Client: What surface of the target does this nanobody cover?

Consultant: It covers a largely helical patch on a MarR family winged helix-turn-helix transcriptional regulator from Bacteroidales, where hydrophobic side chains lie beside acidic ones. The structures and effects we discuss are computed, with each model judged at its interface, and none is measured.

Client: Here is the target: MDNEMISKMGFMMEQALGSMTSLLAAGFKAQGIDLPHSQYAVLRLLYTCNEPLTQIKIAEILKKDASAIKRTVDILERKGLVERKALNGRTNCVICTDKAFALKDAVTATANETLQMIFCDFTNEELKDFANILNRISESKNG

And here is the starting nanobody: DVQLQASGGGSVQAGGSLRLSCVASQNWSRFFAMGWYRQVPGSQRERVALIGNIPHIIAGSVEGRFTISRDNAKNSIYLQMNNLKPEDSAVYYCRAFSFSSYWGQGTQVTVSS

How do they meet?

Consultant: Numbering runs sequentially along each chain, with no antibody scheme. The binder's CDR2 lies across the target's Leu23, Gly27, Gln31, Glu113, Thr114, Met117 and Ile118. Binder Phe32 in CDR1 and Phe97 in CDR3 rest against target Cys120. The target's Asp121, in a loop, forms salt bridges with binder Arg47 and Arg95 and a hydrogen bond with Tyr37.

Client: What does the mutant with G52L and H56W do?

Consultant: It scores far below the start. Both CDR2 residues originally just graze the target's Met117, and after the swaps there is no reliable binding pose. Added bulk may crowd the loop, but either swap could be responsible.

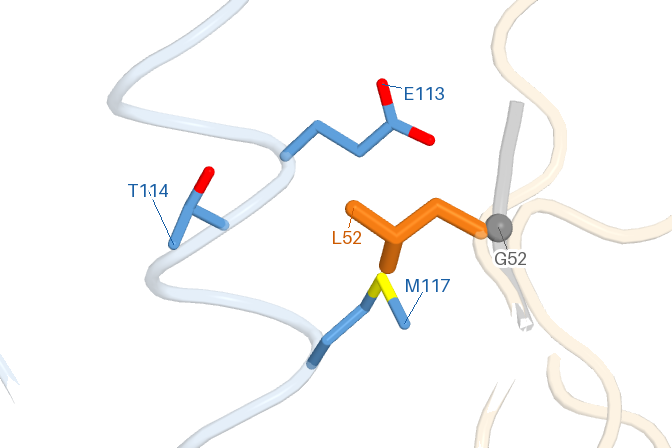
G52L laid onto the earlier pose near Glu113, Thr114 and Met117, with the old side chain gray, the new one orange and target residues blue. Each close-up shows one of several predicted models, with close polar atoms joined by dashes; the description keeps to bonds found in a majority of the models.

Client: What about W28I, A33F and I57L?

Consultant: The modelled interface deteriorates sharply, and no dependable pose emerges. In CDR1, Trp28 had no steady target contact and Ala33 only brushed the target's Met117, while Ile57 in CDR2 lay against Leu23, Met117 and Ile118. Those contacts don't reveal the cause.

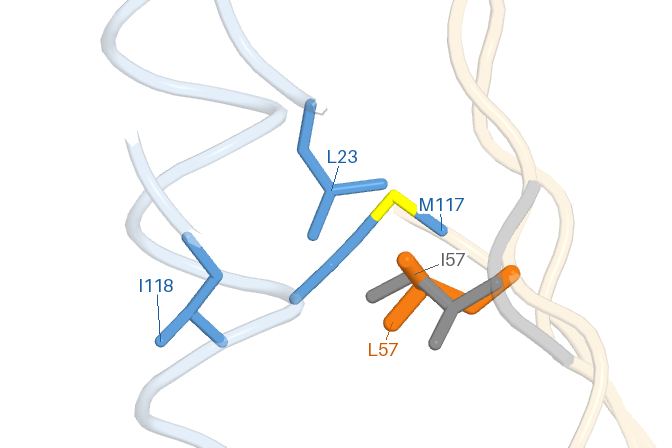
I57L with target Leu23, Met117 and Ile118.

Client: And P55A with I57L?

Consultant: Predicted affinity is higher, making this the best design so far. Leu57 keeps the hydrophobic contacts of isoleucine. Ala55 gives up proline's packing on target Glu113, Thr114 and Met117, but its backbone now hydrogen-bonds to Glu113, plausibly because alanine has the amide hydrogen that proline lacks. Neighbouring Ile54 also gains packing on target Ala109, Thr110 and Glu113. Both swaps carry forward.

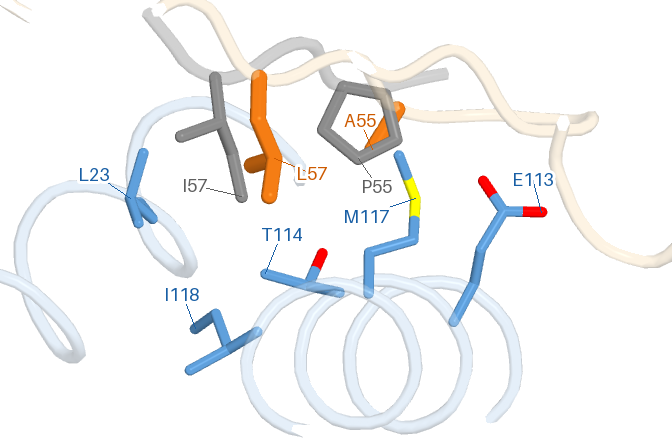
P55A and I57L with target Leu23, Glu113, Thr114, Met117 and Ile118.

Client: From there, what do G52L and I54L do?

Consultant: They are expected to hurt badly. Ile54 was wedged among the target's Gln31, Ala109, Thr110 and Glu113, and now the binder cannot be placed with confidence. G52L has featured in such a loss before, so I suspect it, without proof.

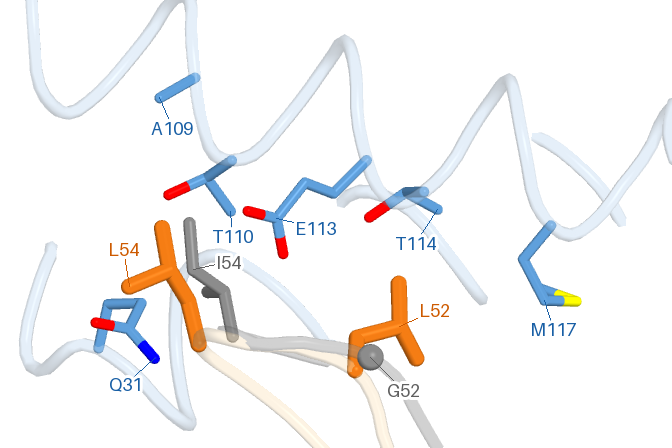
G52L and I54L with target Gln31, Ala109, Thr110, Glu113 and Met117.

Client: How do L50W and I54W fare?

Consultant: This mutant scores far below the best design so far and has no settled pose. Leu50 in CDR2 sat against target Met117, and Ile54 lay between target helices. Tryptophan may be too large for one or both spaces.

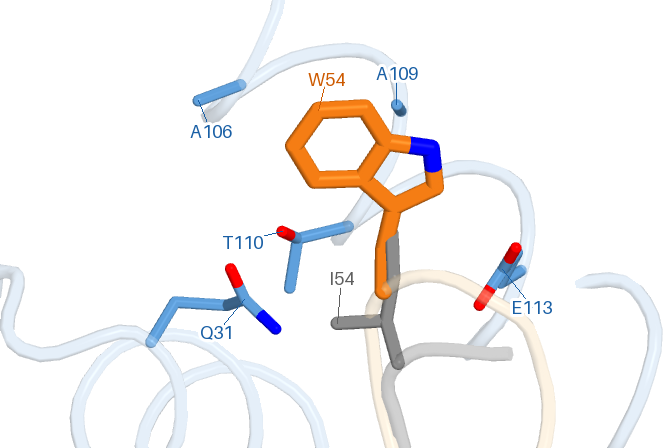
I54W with target Gln31, Ala109, Thr110 and Glu113.

Client: G52T with L57V?

Consultant: The pair is predicted to destabilize the complex greatly, leaving no trustworthy pose. Valine may not reach target Leu23, Met117 and Ile118 as leucine did, while threonine restricts a backbone that glycine left free to bend.

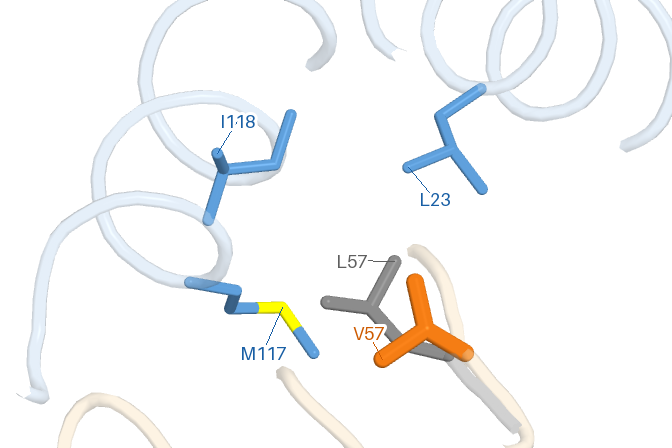
L57V laid onto the earlier pose, with target Leu23, Met117 and Ile118.

Client: What happens with L50I, G52R and I54A?

Consultant: Predicted affinity is much lower, and the pose is uncertain. The swaps reshape the contact with target Met117, put a long charged chain beside it, and shorten the side chain facing Gln31. Every mutant replacing Gly52 has lost its pose, suggesting that glycine matters, although it never changes alone.

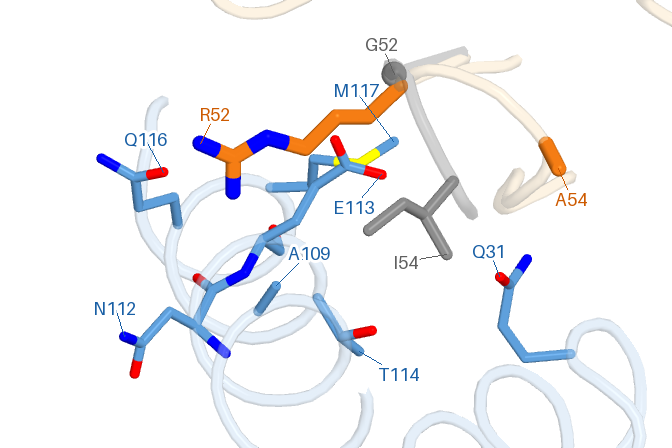
G52R and I54A laid onto the earlier pose, with target Gln31, Glu113, Gln116 and Met117.

Client: And L50D with L57W?

Consultant: The modelled interface deteriorates severely, with no credible pose. Both leucines touched the target's Met117. Burying a charged aspartate there is probably costly, and tryptophan may overfill the space by Leu23 and Ile118.

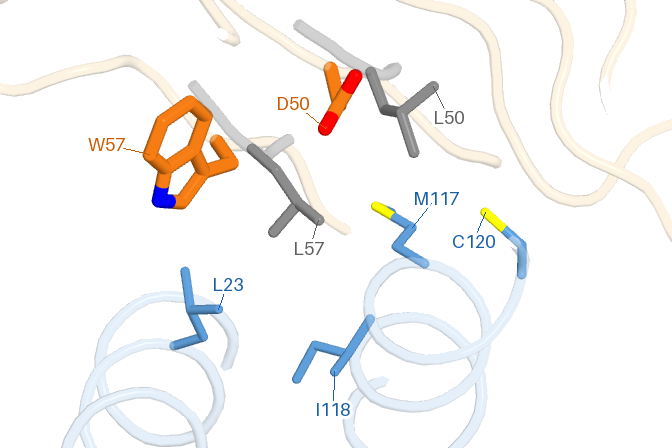
L50D and L57W with target Leu23, Met117, Ile118 and Cys120.

Client: How about I54L and S98G?

Consultant: These are expected to help, and both join the best design so far. Leu54 keeps isoleucine's packing and its backbone hydrogen bond to target Glu113, and adds another to Gln31. Binder Ala33 now settles against Met117. Position 98, in CDR3, has no steady target contact either way, so its share is unclear. The result also points to G52L as the trouble in the earlier pairing with I54L.

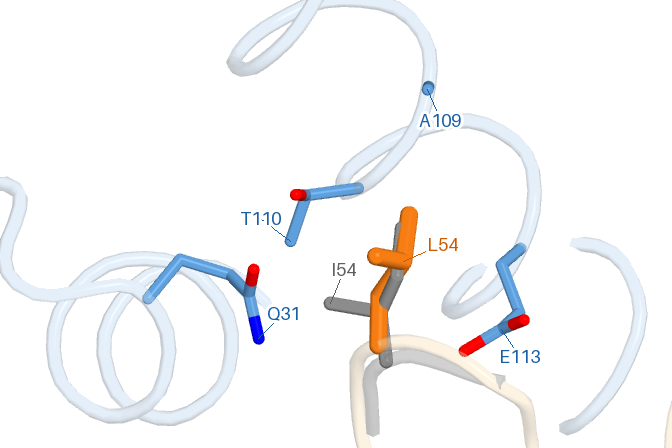
I54L with target Gln31, Ala109, Thr110 and Glu113.

Client: What do F32L and L54A do?

Consultant: Predicted affinity drops. Ala54 touches target Gly27 and Gln31, but loses the packing on Ala109, Thr110 and Glu113 and the hydrogen bond to Gln31. Leu32 keeps phenylalanine's contact with Gln116 and adds Glu113, to which binder Asn53 gains a hydrogen bond. Those gains apparently cannot make up for the shorter side chain at 54.

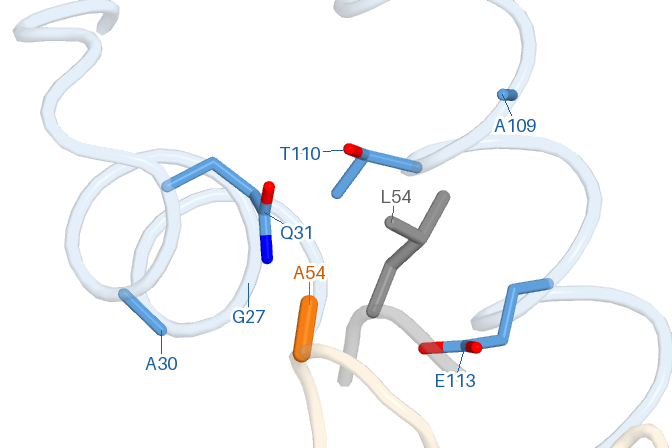
L54A with target Gly27, Gln31, Ala109, Thr110 and Glu113.

Client: What about L54I, H56Y and L57A?

Consultant: Together they score far below the best design so far. Ala57 hardly reaches target Leu23 and Met117 and loses Ile118, while Ile54 lacks the hydrogen bond to Gln31. Tyr56, like histidine, only skims Met117. Binder Phe32 gains Cys120, but Ala33 comes off Met117. Thinner coverage of the hydrophobic patch is a likely cause.

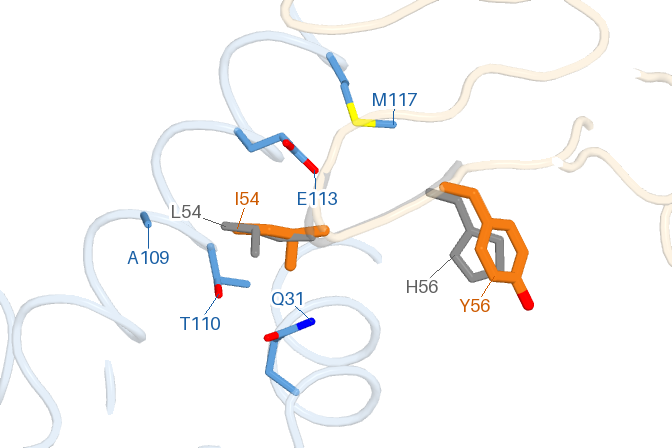
L54I and H56Y with target Gln31, Ala109, Thr110, Glu113 and Met117.

Client: F32D with F97Y?

Consultant: This pair is predicted to destabilize the complex. Tyr97 lies against target Cys120 as phenylalanine did. Asp32, however, loses the packing on Gln116 and sits at the edge of Glu113, where like charges may repel.

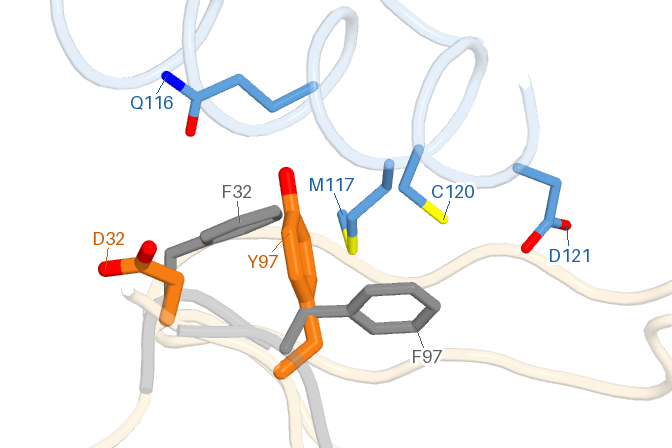
F32D and F97Y with target Gln116, Met117, Cys120 and Asp121.

Client: And A33F, N53K and F99S?

Consultant: The modelled interface improves, and all three enter the best design so far. Where Ala33 reached only target Met117, the Phe33 ring spans Gln116, Met117 and Cys120, while binder Phe32 leaves Gln116. Lys53 in CDR2 keeps the backbone hydrogen bond to Glu113; its charge may suit that acid, though no salt bridge appears. Position 99 in CDR3 stays without steady contact. The ring is the clearest gain, but its effect isn't isolated.

Since A33F and I57L are both accommodated here, W28I becomes the suspect in their earlier combination, albeit in a different background.

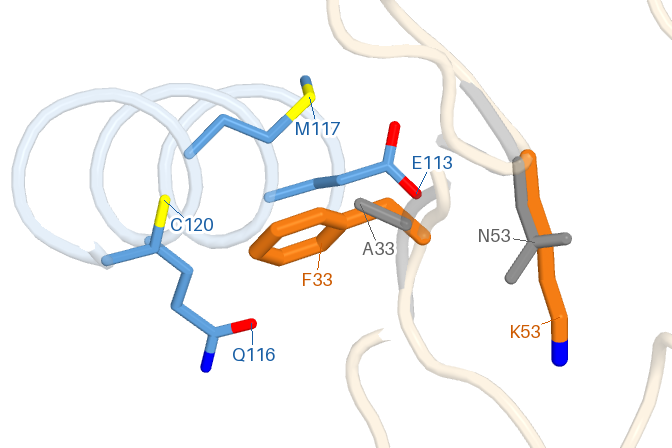
A33F and N53K with target Glu113, Gln116, Met117 and Cys120.

Client: What comes of L54F and L57Y?

Consultant: Predicted affinity is lower. Phe54 preserves leucine's contacts, but Tyr57 keeps only target Leu23, losing Met117 and Ile118. A hydrogen bond that binder Arg47 had acquired to the Ile118 backbone also goes. The rigid ring at 57 seems the poorer fit.

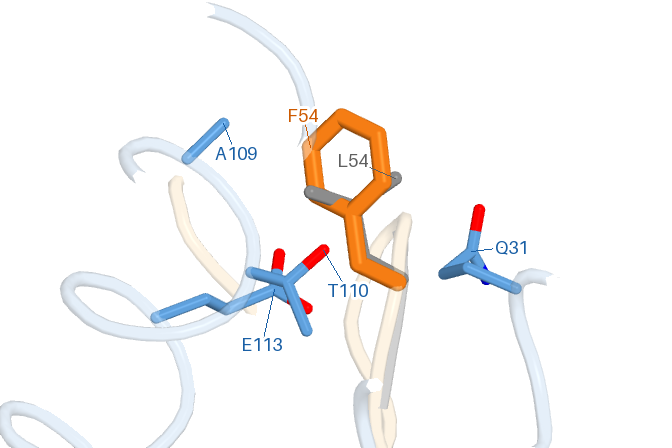
L54F with target Gln31, Ala109, Thr110 and Glu113.

Client: How do L54H, L57D and R95K fare?

Consultant: They are expected to hurt a great deal. His54 retains leucine's contacts, but charged Asp57 scarcely meets the hydrophobic patch. Lys95 in CDR3 loses arginine's salt bridge to target Asp121, so a positive charge alone apparently isn't enough. Binder Arg47 also lets go of Ile118.

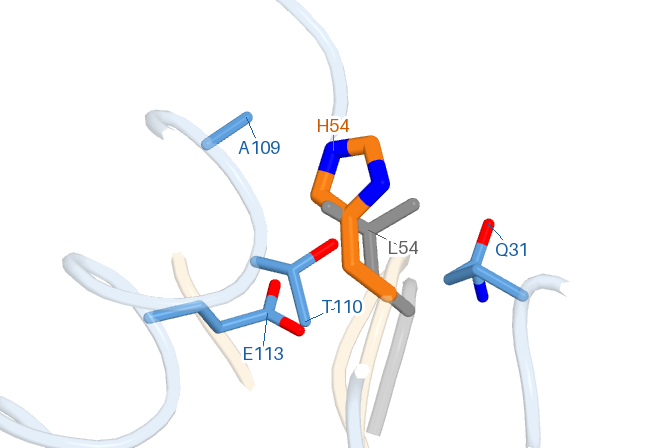
L54H with target Gln31, Ala109, Thr110 and Glu113.

Client: F33H with A55L?

Consultant: The mutant scores below the best design so far. The smaller, more polar His33 loses target Cys120. Leu55 keeps its backbone hydrogen bond and gains packing on Gly27, Gln31, Thr110, Glu113 and Thr114. Yet binder Leu57 loses Leu23 and Ile118, and Arg47 loses its bond to Ile118. Bulk at 55 may lever the loop away, so new contacts can come at a price.

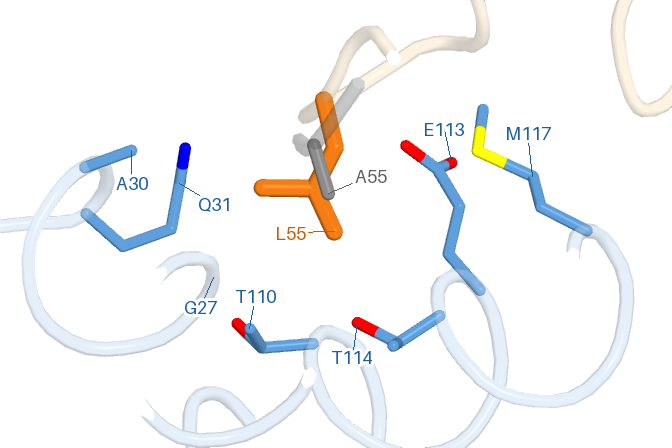
A55L with target Gly27, Gln31, Thr110, Glu113 and Thr114.

Client: What about F33M, L50P and L54P?

Consultant: The modelled interface deteriorates drastically, and no convincing pose remains. Methionine replaces the ring over target Met117, and the prolines replace leucines that packed on the target. Proline can distort the backbone, and at 54 it removes the amide hydrogen that probably bonded to Glu113.

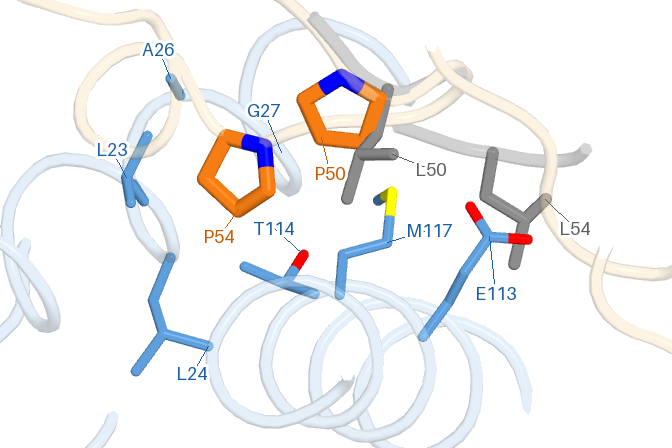
L50P and L54P laid onto the earlier pose, with target Leu23, Gly27, Glu113 and Met117.

Client: And F33Y with L54I?

Consultant: Predicted affinity falls. Tyr33 covers the same target residues as phenylalanine, while Ile54 keeps its packing but again lacks the backbone hydrogen bond to Gln31. That loss may explain the result, though the tyrosine hydroxyl could contribute.

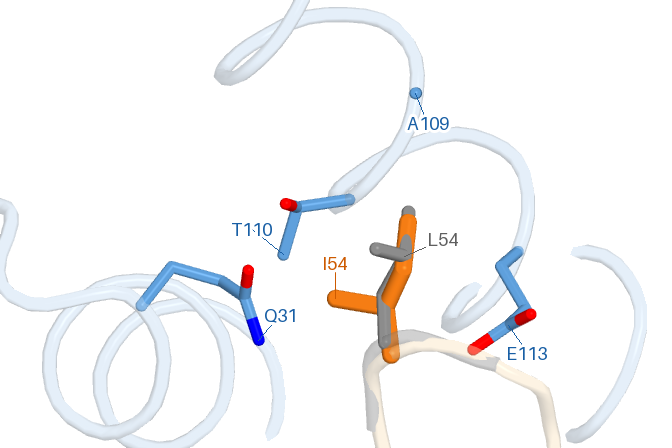
L54I with target Gln31, Ala109, Thr110 and Glu113.

Client: Which design is best overall?

Consultant: The one carrying A33F, N53K, I54L, P55A, I57L, S98G and F99S. It scores far above the start, with a moderately confident predicted interface.

Its sequence is: DVQLQASGGGSVQAGGSLRLSCVASQNWSRFFFMGWYRQVPGSQRERVALIGKLAHLIAGSVEGRFTISRDNAKNSIYLQMNNLKPEDSAVYYCRAFGSSSYWGQGTQVTVSS

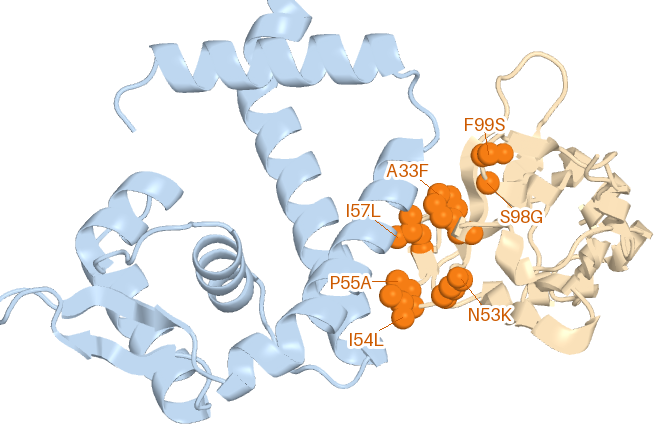
The final complex, with the target pale blue, the binder pale orange and side chains that differ from the start as orange spheres.

Client: So what does this target want from a binder?

Consultant: The predictions favor hydrophobic cover around the target's Met117: Phe33 reaching Gln116 and Cys120, Leu50 on Met117 itself, Leu57 extending to Leu23 and Ile118, and Phe97 on Cys120. They favor a CDR2 backbone that hydrogen-bonds to target Glu113 from positions 53 to 55, with a small alanine at 55 and a leucine at 54 that packs between the helices while its backbone bonds to Gln31. Target Asp121 is well served by binder Tyr37, Arg47 and Arg95.

They disfavor replacing Gly52 or Leu50, putting short, charged or aromatic side chains at 57, and using alanine or proline at 54, bulk at 55, aspartate at 32 or lysine at 95. Every mutant combines swaps, so these preferences for individual positions remain inferences.